Researcher: The target is a bacterial transglycosylase: MSKILAACLMLAAQTYSVPPAVMLGILQVEGGNVGQQVKNTNGTYDLGPMQINTIWIPQLADYWGVDNGTAARWVRDDACTNMGVAAWILRGHIDQSGSLSTAIAHYHSKTPSKGYGYRAKVVESMRKNGLIKSASR

The starting nanobody is: QLQLVESGGGLVQAGGSLRLSCTASGRLLLMGWFRQGPGKEREFVALINTRVDVTYYADSVKGRFTISRDNAKNTLYLQMNSLKSEDTAVYYCAASRGLTFNEDLWQYWGKGTRVTVSS

Folding the sequences together gives this model.
């Protein structure tokens, strides 16, 4: 991971009071890159390192005072913007559910079968990278 | 609409100090200082994340410049010590709603205050 991307991740995590280890786990599971755009079957796109879905773009564009196209390019192409949006989304899920564990699942999907599988991948990535302890016996 | 007004610029001898102020009409996520030297592009100097009071500095000013904020006065400061001729520039206060180092994405800018460092 580049020095710029790592710095953006830490800054985003600090800004929204989310664990950096969770942010890194999500990044590794998403596997996205700056500039990446991945089309979904429902006509939306996932953008950049944290694979931010374009459903969020109208709200972000309004908040930033720019058009949707500009907001989408910022999220796709600027590492710190992408990481900040991901942390903001995760914080929203934490606040809504009251649970970090639930929020990790909801970052991917509120459908339990999809969200729980995703969460398992994120937690396993964190353990493999020494970001959390192995489960106690 | 956020308004940013810089002050405190002037002429100073090399090795000297200046304190710049930026009075803001409100608070945004990132607040910081940029500068543009003669014949150069505008460059990042320092920022503060106002949500958590975390600061970041350009390498060229680390150890010499200190960014700080007075929450009660909505005022951002840049303390500049051990000034060099290379620090001669127009200094701009700026603010962003987004989390970014890319100045093209920063939305609010002051008109600038001139700092001249003589040898």
């Amino acid at each position: 991971m580049s020095k710029i991307l790592a710095a953006c991740l830490m800054l985003a995590a600090q800004t929204y009071s989310v664990p950096p280890a969770v942010m890194l786990g999500i990044l590794q599971v998403e596997g996205g890159n700056v500039g990446q755009q991945v089309k979904n079957t429902n006509g939306t796109y996932d953008l950049g390192p944290m694979q931010i879905n374009t459903i969020w773009i109208p709200q972000l564009a309004d908040y930033w005072g720019v058009d949707n196209g500009t907001a989408a390019r910022w999220v796709r192409d600027d590492a710190c913007t992408n990481m900040g949006v991901a942390a903001w989304i995760l914080r929203g899920h934490i606040d809504q559910s009251g649970s970090l564990s639930t929020a990790i699942a909801h970052y991917h999907s509120k459908t339990p079968s999809k969200g729980y599988g995703y969460r398992a991948k994120v937690v396993e990535s964190m353990r493999k990278n020494g970001l959390i302890k192995s489960a106690s016996r | 609409q956020l308004q940013l007004v810089e002050s405190g610029g002037g002429l100073v001898q090399a090795g000297g100090s200046l304190r710049l102020s930026c009075t803001a009409s409100g608070r945004l996520l990132l607040m910081g200082w940029f500068r543009q030297g003669p014949g150069k592009e505008r460059e990042f100097v320092a920022l503060i994340n106002t949500r958590v009071d975390v600061t970041y500095y350009a390498d060229s000013v680390k150890g010499r410049f200190t960014i700080s904020r007075d929450n009660a006065k909505n005022t951002l400061y840049l303390q500049m010590n051990s000034l060099k001729s290379e620090d001669t520039a127009v200094y701009y206060c700026a603010a962003s709603r987004g989390l970014t180092f890319n100045e093209d994405l920063w939305q609010y800018w002051g008109k600038g205050t001139r700092v001249t460092v003589s040898s």

Modeller: All structures, and all verdicts on binding, are computed rather than measured.

Researcher: Numbering each chain sequentially, do the binder edits Arg51 to Lys and Val52 to Asp improve predicted binding over the start?

Modeller: No, predicted binding declines. Both original residues lie against target Thr15, and Arg51 also hydrogen-bonds to its backbone and touches target Tyr16. The variant cannot be placed reliably, so disruption of that patch is only an inference.

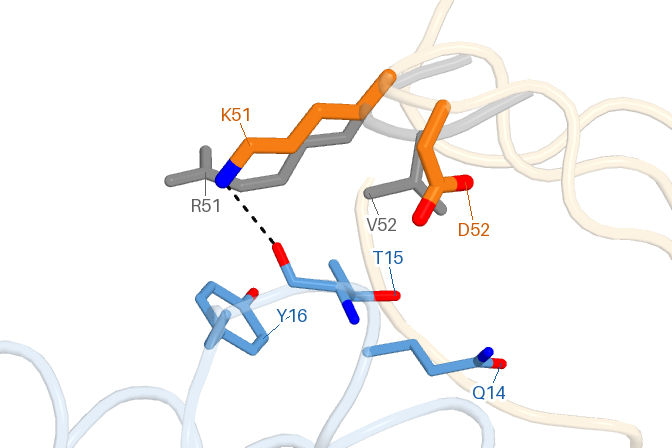
Arg51 to Lys and Val52 to Asp near target Thr15 and Tyr16, with old side chains gray, new ones orange and target residues blue. Only one of the repeated predictions is pictured each time, with dashes for its possible hydrogen bonds; the discussion ignores those that don't recur across predictions.

Researcher: Do Arg97 to Leu, Leu99 to Asp and Phe101 to Trp affect binding?

Modeller: They seem to: modelled binding weakens. Binder Arg97 originally meets target Tyr63, while binder Leu99 and Phe101 cover target Leu11, Ala12, Cys80 and Gly84. No dependable pose emerges, but aspartate plausibly suits that nonpolar surface poorly.

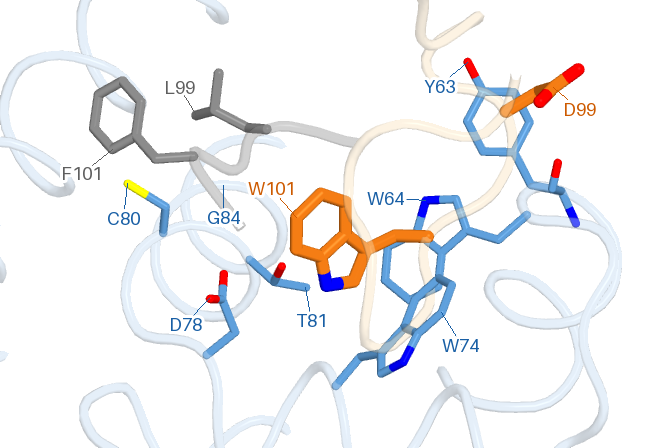
Leu99 to Asp and Phe101 to Trp, overlaid on the earlier pose, with target Cys80, Thr81 and Gly84.

Researcher: Does the variant with Arg97 to Pro and Gly98 to Pro lose or gain predicted affinity?

Modeller: It gains a great deal in the prediction and becomes the running best. Binder position 97 trades target Tyr63 for Trp64. Where Gly98 only grazed target Trp64, Pro98 nestles against Trp64, Trp74 and Thr81, and binder Leu99 adds a backbone hydrogen bond to that threonine. Proline rings sit well on aromatic faces and stiffen loops; either effect may help.

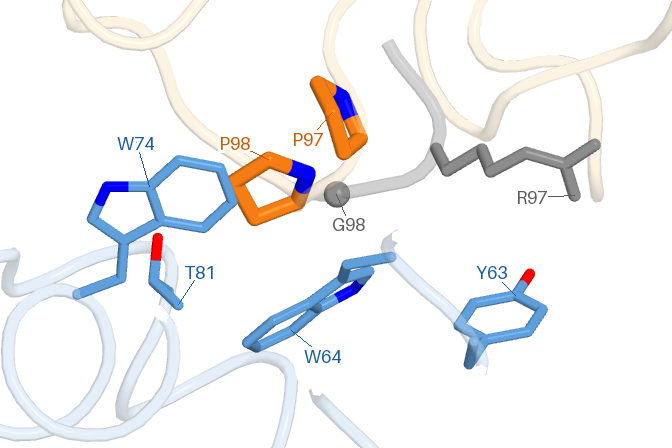
Arg97 to Pro and Gly98 to Pro with target Tyr63, Trp64, Trp74 and Thr81.

Researcher: Does adding Tyr56 to Ala, Pro97 to Val and Phe101 to Tyr outperform that design?

Modeller: No, it is predicted to underperform badly, with no trustworthy pose. In the running best, binder Tyr56 touches target Leu11 and hydrogen-bonds to Gln14, Pro97 meets target Trp64, and Phe101 meets target Leu11 and Cys80. Disturbing any of these could be responsible.

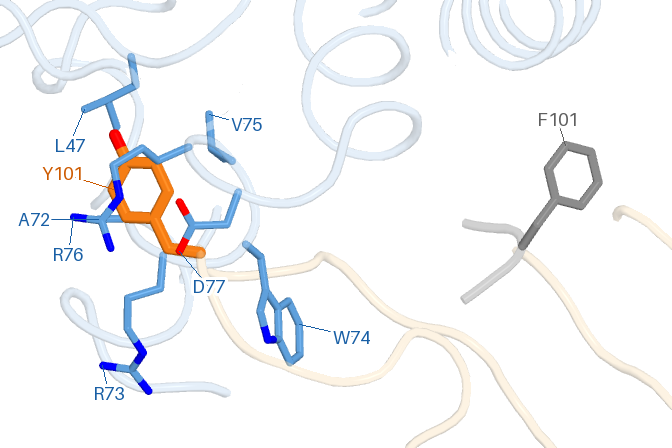
Phe101 to Tyr, overlaid on the earlier pose, with target residues including Arg73, Trp74 and Val75.

Researcher: Do Asn49 to Thr, Phe101 to Tyr and Leu105 to Thr reduce binding?

Modeller: Yes, predicted binding drops sharply, and the placement is uncertain. Binder Asn49 had a hydrogen bond to target Thr15, and Leu105 rested on target Trp74 and Asp78. Tyr101 recurs from the previous step, so its hydroxyl may be unwelcome near target Leu11, though neither step isolates it.

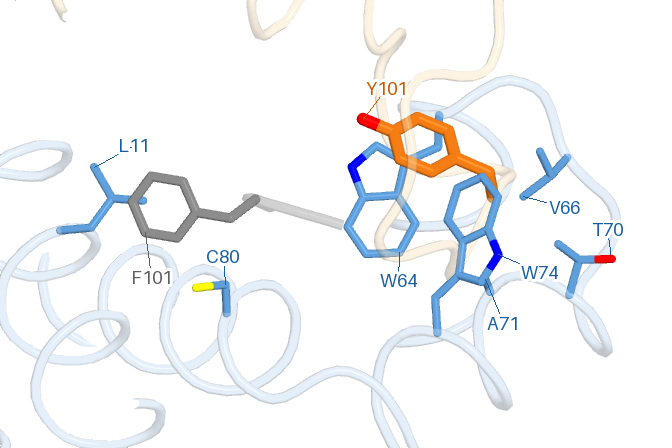
Phe101 to Tyr, overlaid on the earlier pose, with target Leu11, Trp74 and Cys80.

Researcher: With Leu30 to Thr, Asn49 to Ile and Phe101 to Met, does the binder retain less predicted affinity?

Modeller: No, it is predicted to hold far more, and all three edits carry forward. Ile49 replaces the hydrogen bond to target Thr15 with packing, perhaps exploiting threonine's methyl group. Met101 only brushes target Cys8 and Cys80, while binder Tyr56 gains contact with target Ala7. Binder position 30 has no stable contact before or after. The credit cannot be divided among the edits.

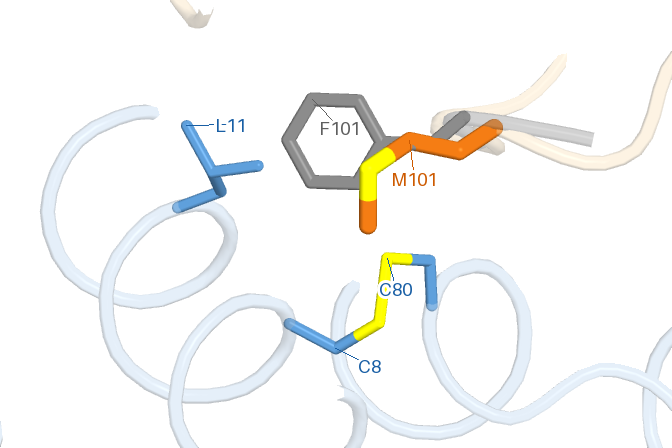
Phe101 to Met with target Cys8, Leu11 and Cys80.

Researcher: Compared with this running best, do Arg51 to Ile and Val54 to Ala improve binding?

Modeller: No, computed binding declines. Ala54 still touches target Gln14, as valine did. Ile51 keeps contact with target Thr15 but loses the hydrogen bond to its backbone and the contact with Tyr16. That is the likelier cause, since isoleucine lacks arginine's reach and side-chain donors.

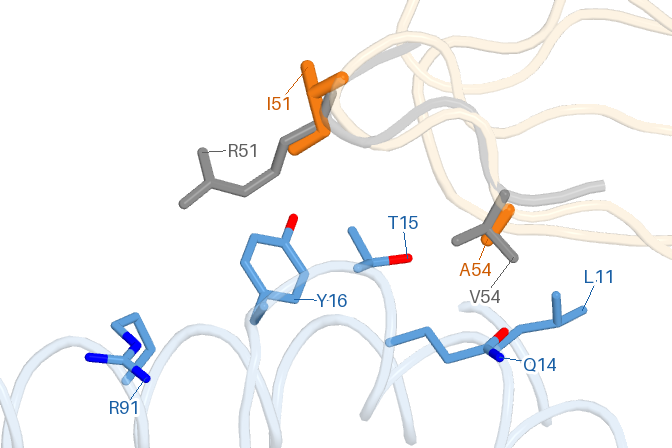
Arg51 to Ile and Val54 to Ala with target Gln14, Thr15 and Tyr16.

Researcher: Do Val52 to His and Met101 to Trp make a difference?

Modeller: They appear to: predicted binding weakens greatly. Val52 sat against target Thr15, and Met101 lay lightly by target Cys8 and Cys80. The bulkier rings may crowd those sites, but the variant's pose is too uncertain to tell.

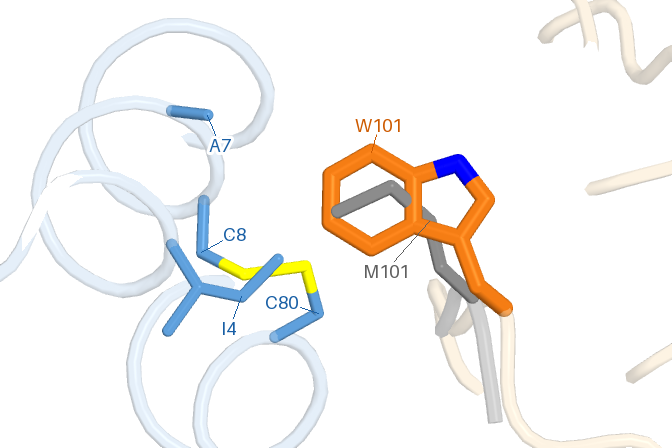
Met101 to Trp with target Ile4, Ala7, Cys8 and Cys80.

Researcher: Does Thr100 to Tyr alone lose or gain predicted affinity?

Modeller: It loses heavily in the prediction, leaving no reliable pose. Binder Thr100 hydrogen-bonds to target Asp78. Tyrosine also has a hydroxyl, but holds it much farther from the backbone, probably too far to preserve that bond.

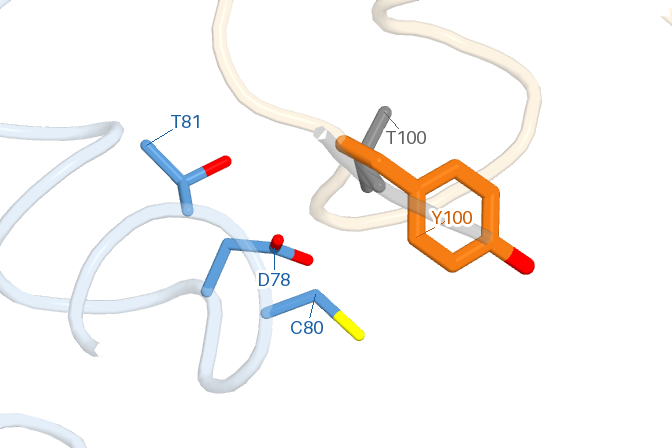
Thr100 to Tyr, overlaid on the earlier pose, with target Asp78, Cys80 and Thr81.

Researcher: Does the variant with Ile49 to Thr, Glu103 to Pro and Gln107 to Ala outperform the running best?

Modeller: No, it is expected to underperform by a wide margin. Thr49 still touches target Thr15 and even adds a hydrogen bond, but Ala107 gives up glutamine's contact with target Trp74. Binder position 103 has no lasting contact either way, although proline could reshape the loop. An extra hydrogen bond does not guarantee a better design.

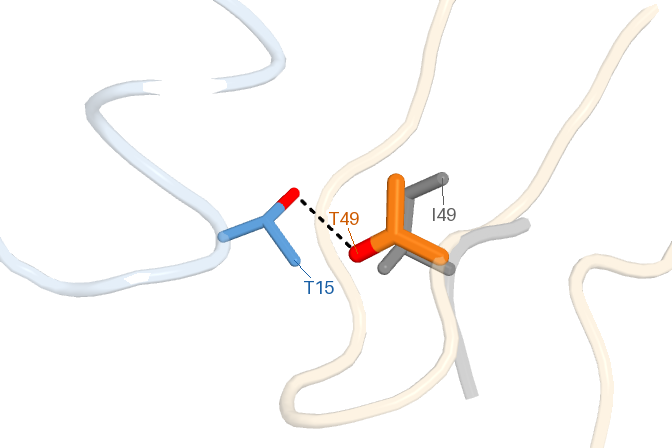
Ile49 to Thr with target Thr15.

Researcher: Do Leu29 to Tyr, Pro98 to Gln and Leu105 to Ile reduce binding?

Modeller: Yes, they reduce modelled binding. Pro98 and Leu105 both leaned on target Trp74, and Leu29 skimmed target Thr15 and Tyr16. None of their replacements keeps a stable contact. Binder Ile49 and Arg51 also lose target Thr15, suggesting that the whole nanobody shifts.

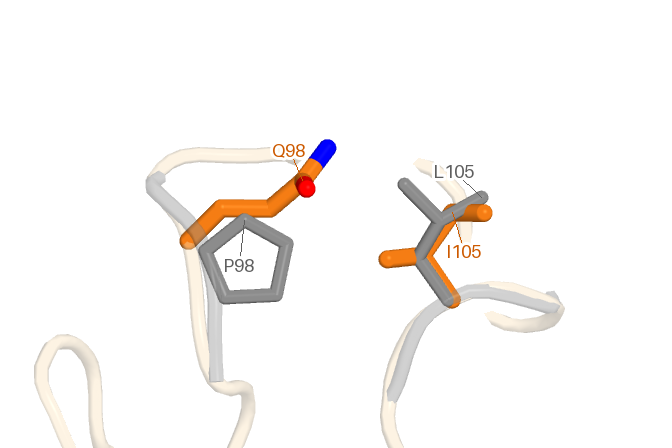
Pro98 to Gln and Leu105 to Ile, with the old binder overlaid on the new pose and no target residue near enough to draw.

Researcher: Does the Leu99 to Trp variant retain less predicted affinity?

Modeller: Yes, it is predicted to retain far less. Trp99 keeps leucine's contacts with target Leu11, Ala12 and Cys80 and adds Cys8 and Gly84, but its backbone no longer hydrogen-bonds to target Thr81. Binder Arg51 loses its packing against target Thr15 and Tyr16, while binder Leu29 picks up target Tyr63. The large ring seems to lever the interface out of position.

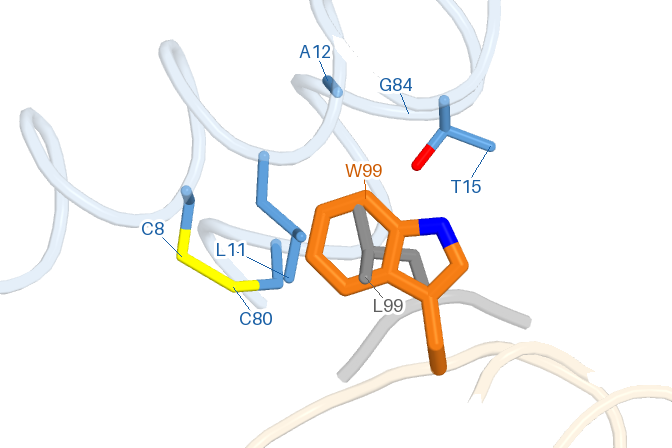
Leu99 to Trp with target Cys8, Leu11, Ala12, Cys80 and Gly84.

Researcher: Do Ile49 to Asp and Arg51 to Ile improve on the running best?

Modeller: No, predicted binding declines steeply, and no settled pose results. Both original residues engage target Thr15. Removing arginine's hydrogen bond while placing a negative charge where isoleucine was packed may compound the cost.

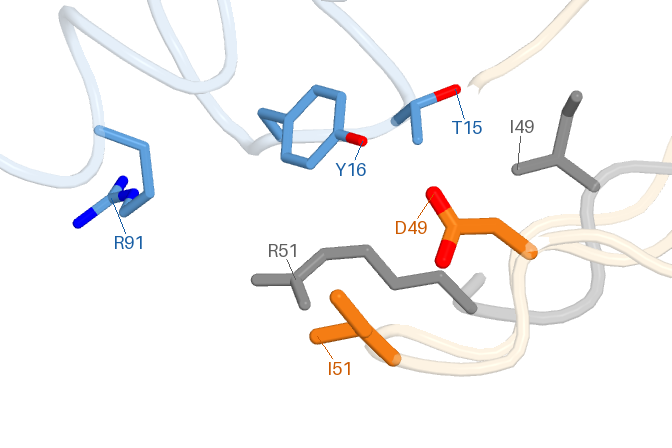
Ile49 to Asp and Arg51 to Ile with target Thr15, Tyr16 and Arg91.

Researcher: Do Thr100 to Pro and Gln107 to Met affect binding?

Modeller: They seem to: computed binding is much weaker. Thr100 bonded to target Asp78, and Gln107 lay against target Trp74. The new contacts are uncertain, but proline has neither a hydroxyl nor a backbone NH to offer the aspartate, which may contribute.

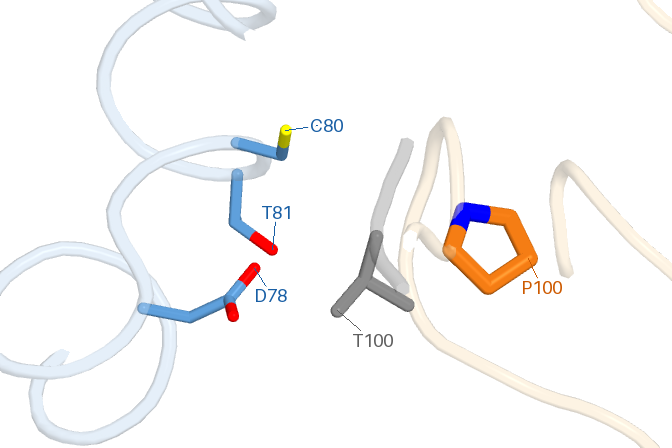
Thr100 to Pro with target Asp78, Cys80 and Thr81.

Researcher: With Tyr56 to Trp and Asn102 to Glu, is predicted affinity lost or gained?

Modeller: Much is lost in the prediction. Tyr56 covered target Ala7 and Leu11, while Asn102 just reached target Asp78. Tryptophan may fit poorly, or glutamate may repel the aspartate; without a credible pose, both remain guesses.

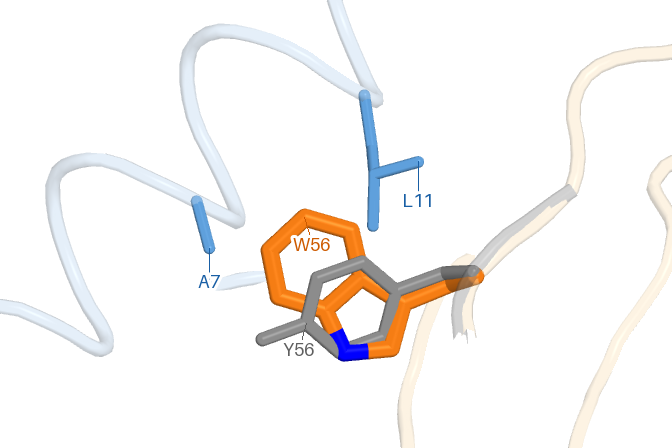
Tyr56 to Trp, overlaid on the earlier pose, with target Ala7 and Leu11.

Researcher: Does the Trp106 to Tyr variant outperform the running best?

Modeller: Yes, it is predicted to bind better, and the edit is kept. Neither side chain contacts the target consistently, so the contacts do not explain the gain.

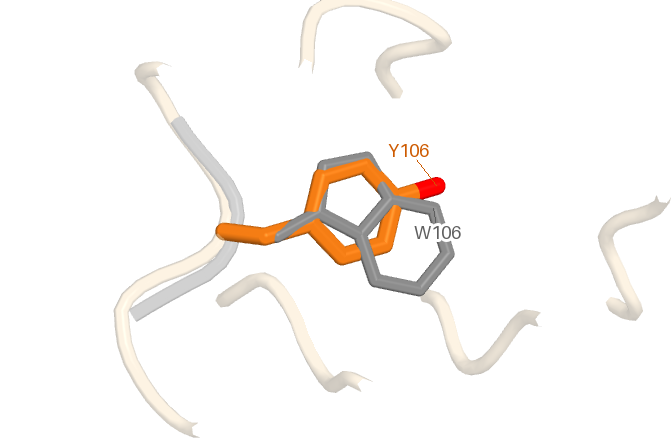
Trp106 to Tyr, with no target residue near enough to draw.

Researcher: Do Ile49 to Ser and Thr100 to Asn reduce binding?

Modeller: Yes, predicted binding falls a long way, and the binder cannot be positioned with confidence. Serine offers target Thr15 less surface than isoleucine does, and asparagine may miss the geometry of threonine's hydrogen bond to target Asp78.

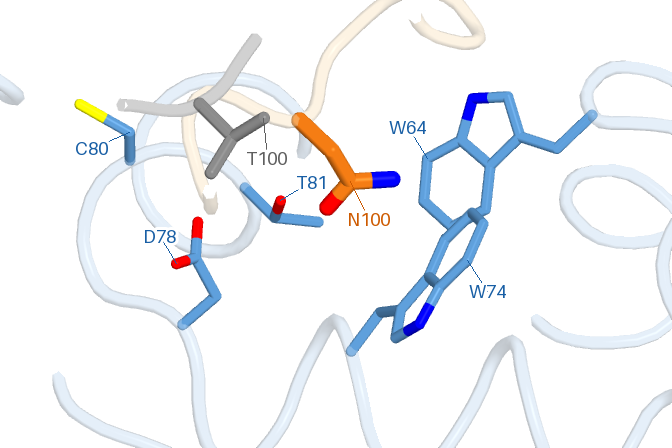
Thr100 to Asn, overlaid on the earlier pose, with target Asp78, Cys80 and Thr81.

Researcher: Which design is best overall?

Modeller: The one carrying Leu30 to Thr, Asn49 to Ile, Arg97 to Pro, Gly98 to Pro, Phe101 to Met and Trp106 to Tyr. It is predicted to bind far better than the start, with a confidently modelled interface.

Its sequence is: QLQLVESGGGLVQAGGSLRLSCTASGRLLTMGWFRQGPGKEREFVALIITRVDVTYYADSVKGRFTISRDNAKNTLYLQMNSLKSEDTAVYYCAASPPLTMNEDLYQYWGKGTRVTVSS

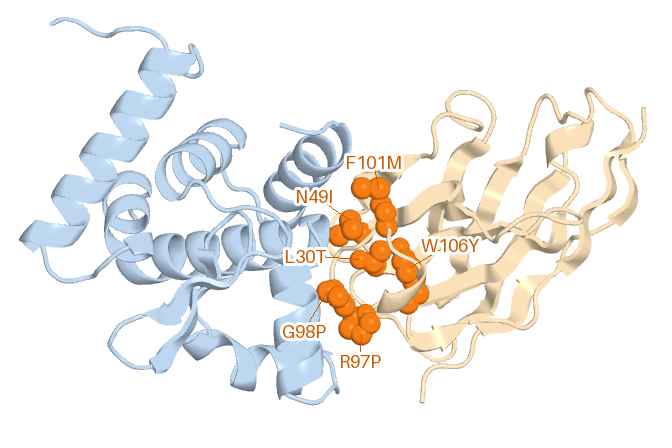
The final complex, with the target pale blue, the binder pale orange and side chains that differ from the start as orange spheres.

Researcher: What does this target want from a binder?

Modeller: The predictions favor a compact, probably stiff loop at binder positions 97 to 100. Pro97 and Pro98 together cover target Trp64 and Trp74. Leu99 supplies a medium-sized nonpolar side chain for target Leu11, Ala12 and Cys80 while its backbone bonds to Thr81. Thr100 offers a short hydrogen-bonding partner to target Asp78. Nearby, binder Leu105 and Gln107 add cover for target Trp74.

Around target Thr15, they favor nonpolar Ile49 and Val52 on the binder, with the long Arg51 also reaching target Tyr16. Binder Val54 meets target Gln14, and the ring of Tyr56 meets target Ala7 and Leu11. Of the retained edits, only Tyr106 is shown to help by itself.

They disfavor extra bulk at binder positions 99 and 100 most clearly. With less certainty, because those edits come in groups, they also disfavor aspartate at 49, 52 or 99, small polar residues at 49, tyrosine or tryptophan at 101, and replacing Arg51 or either loop proline.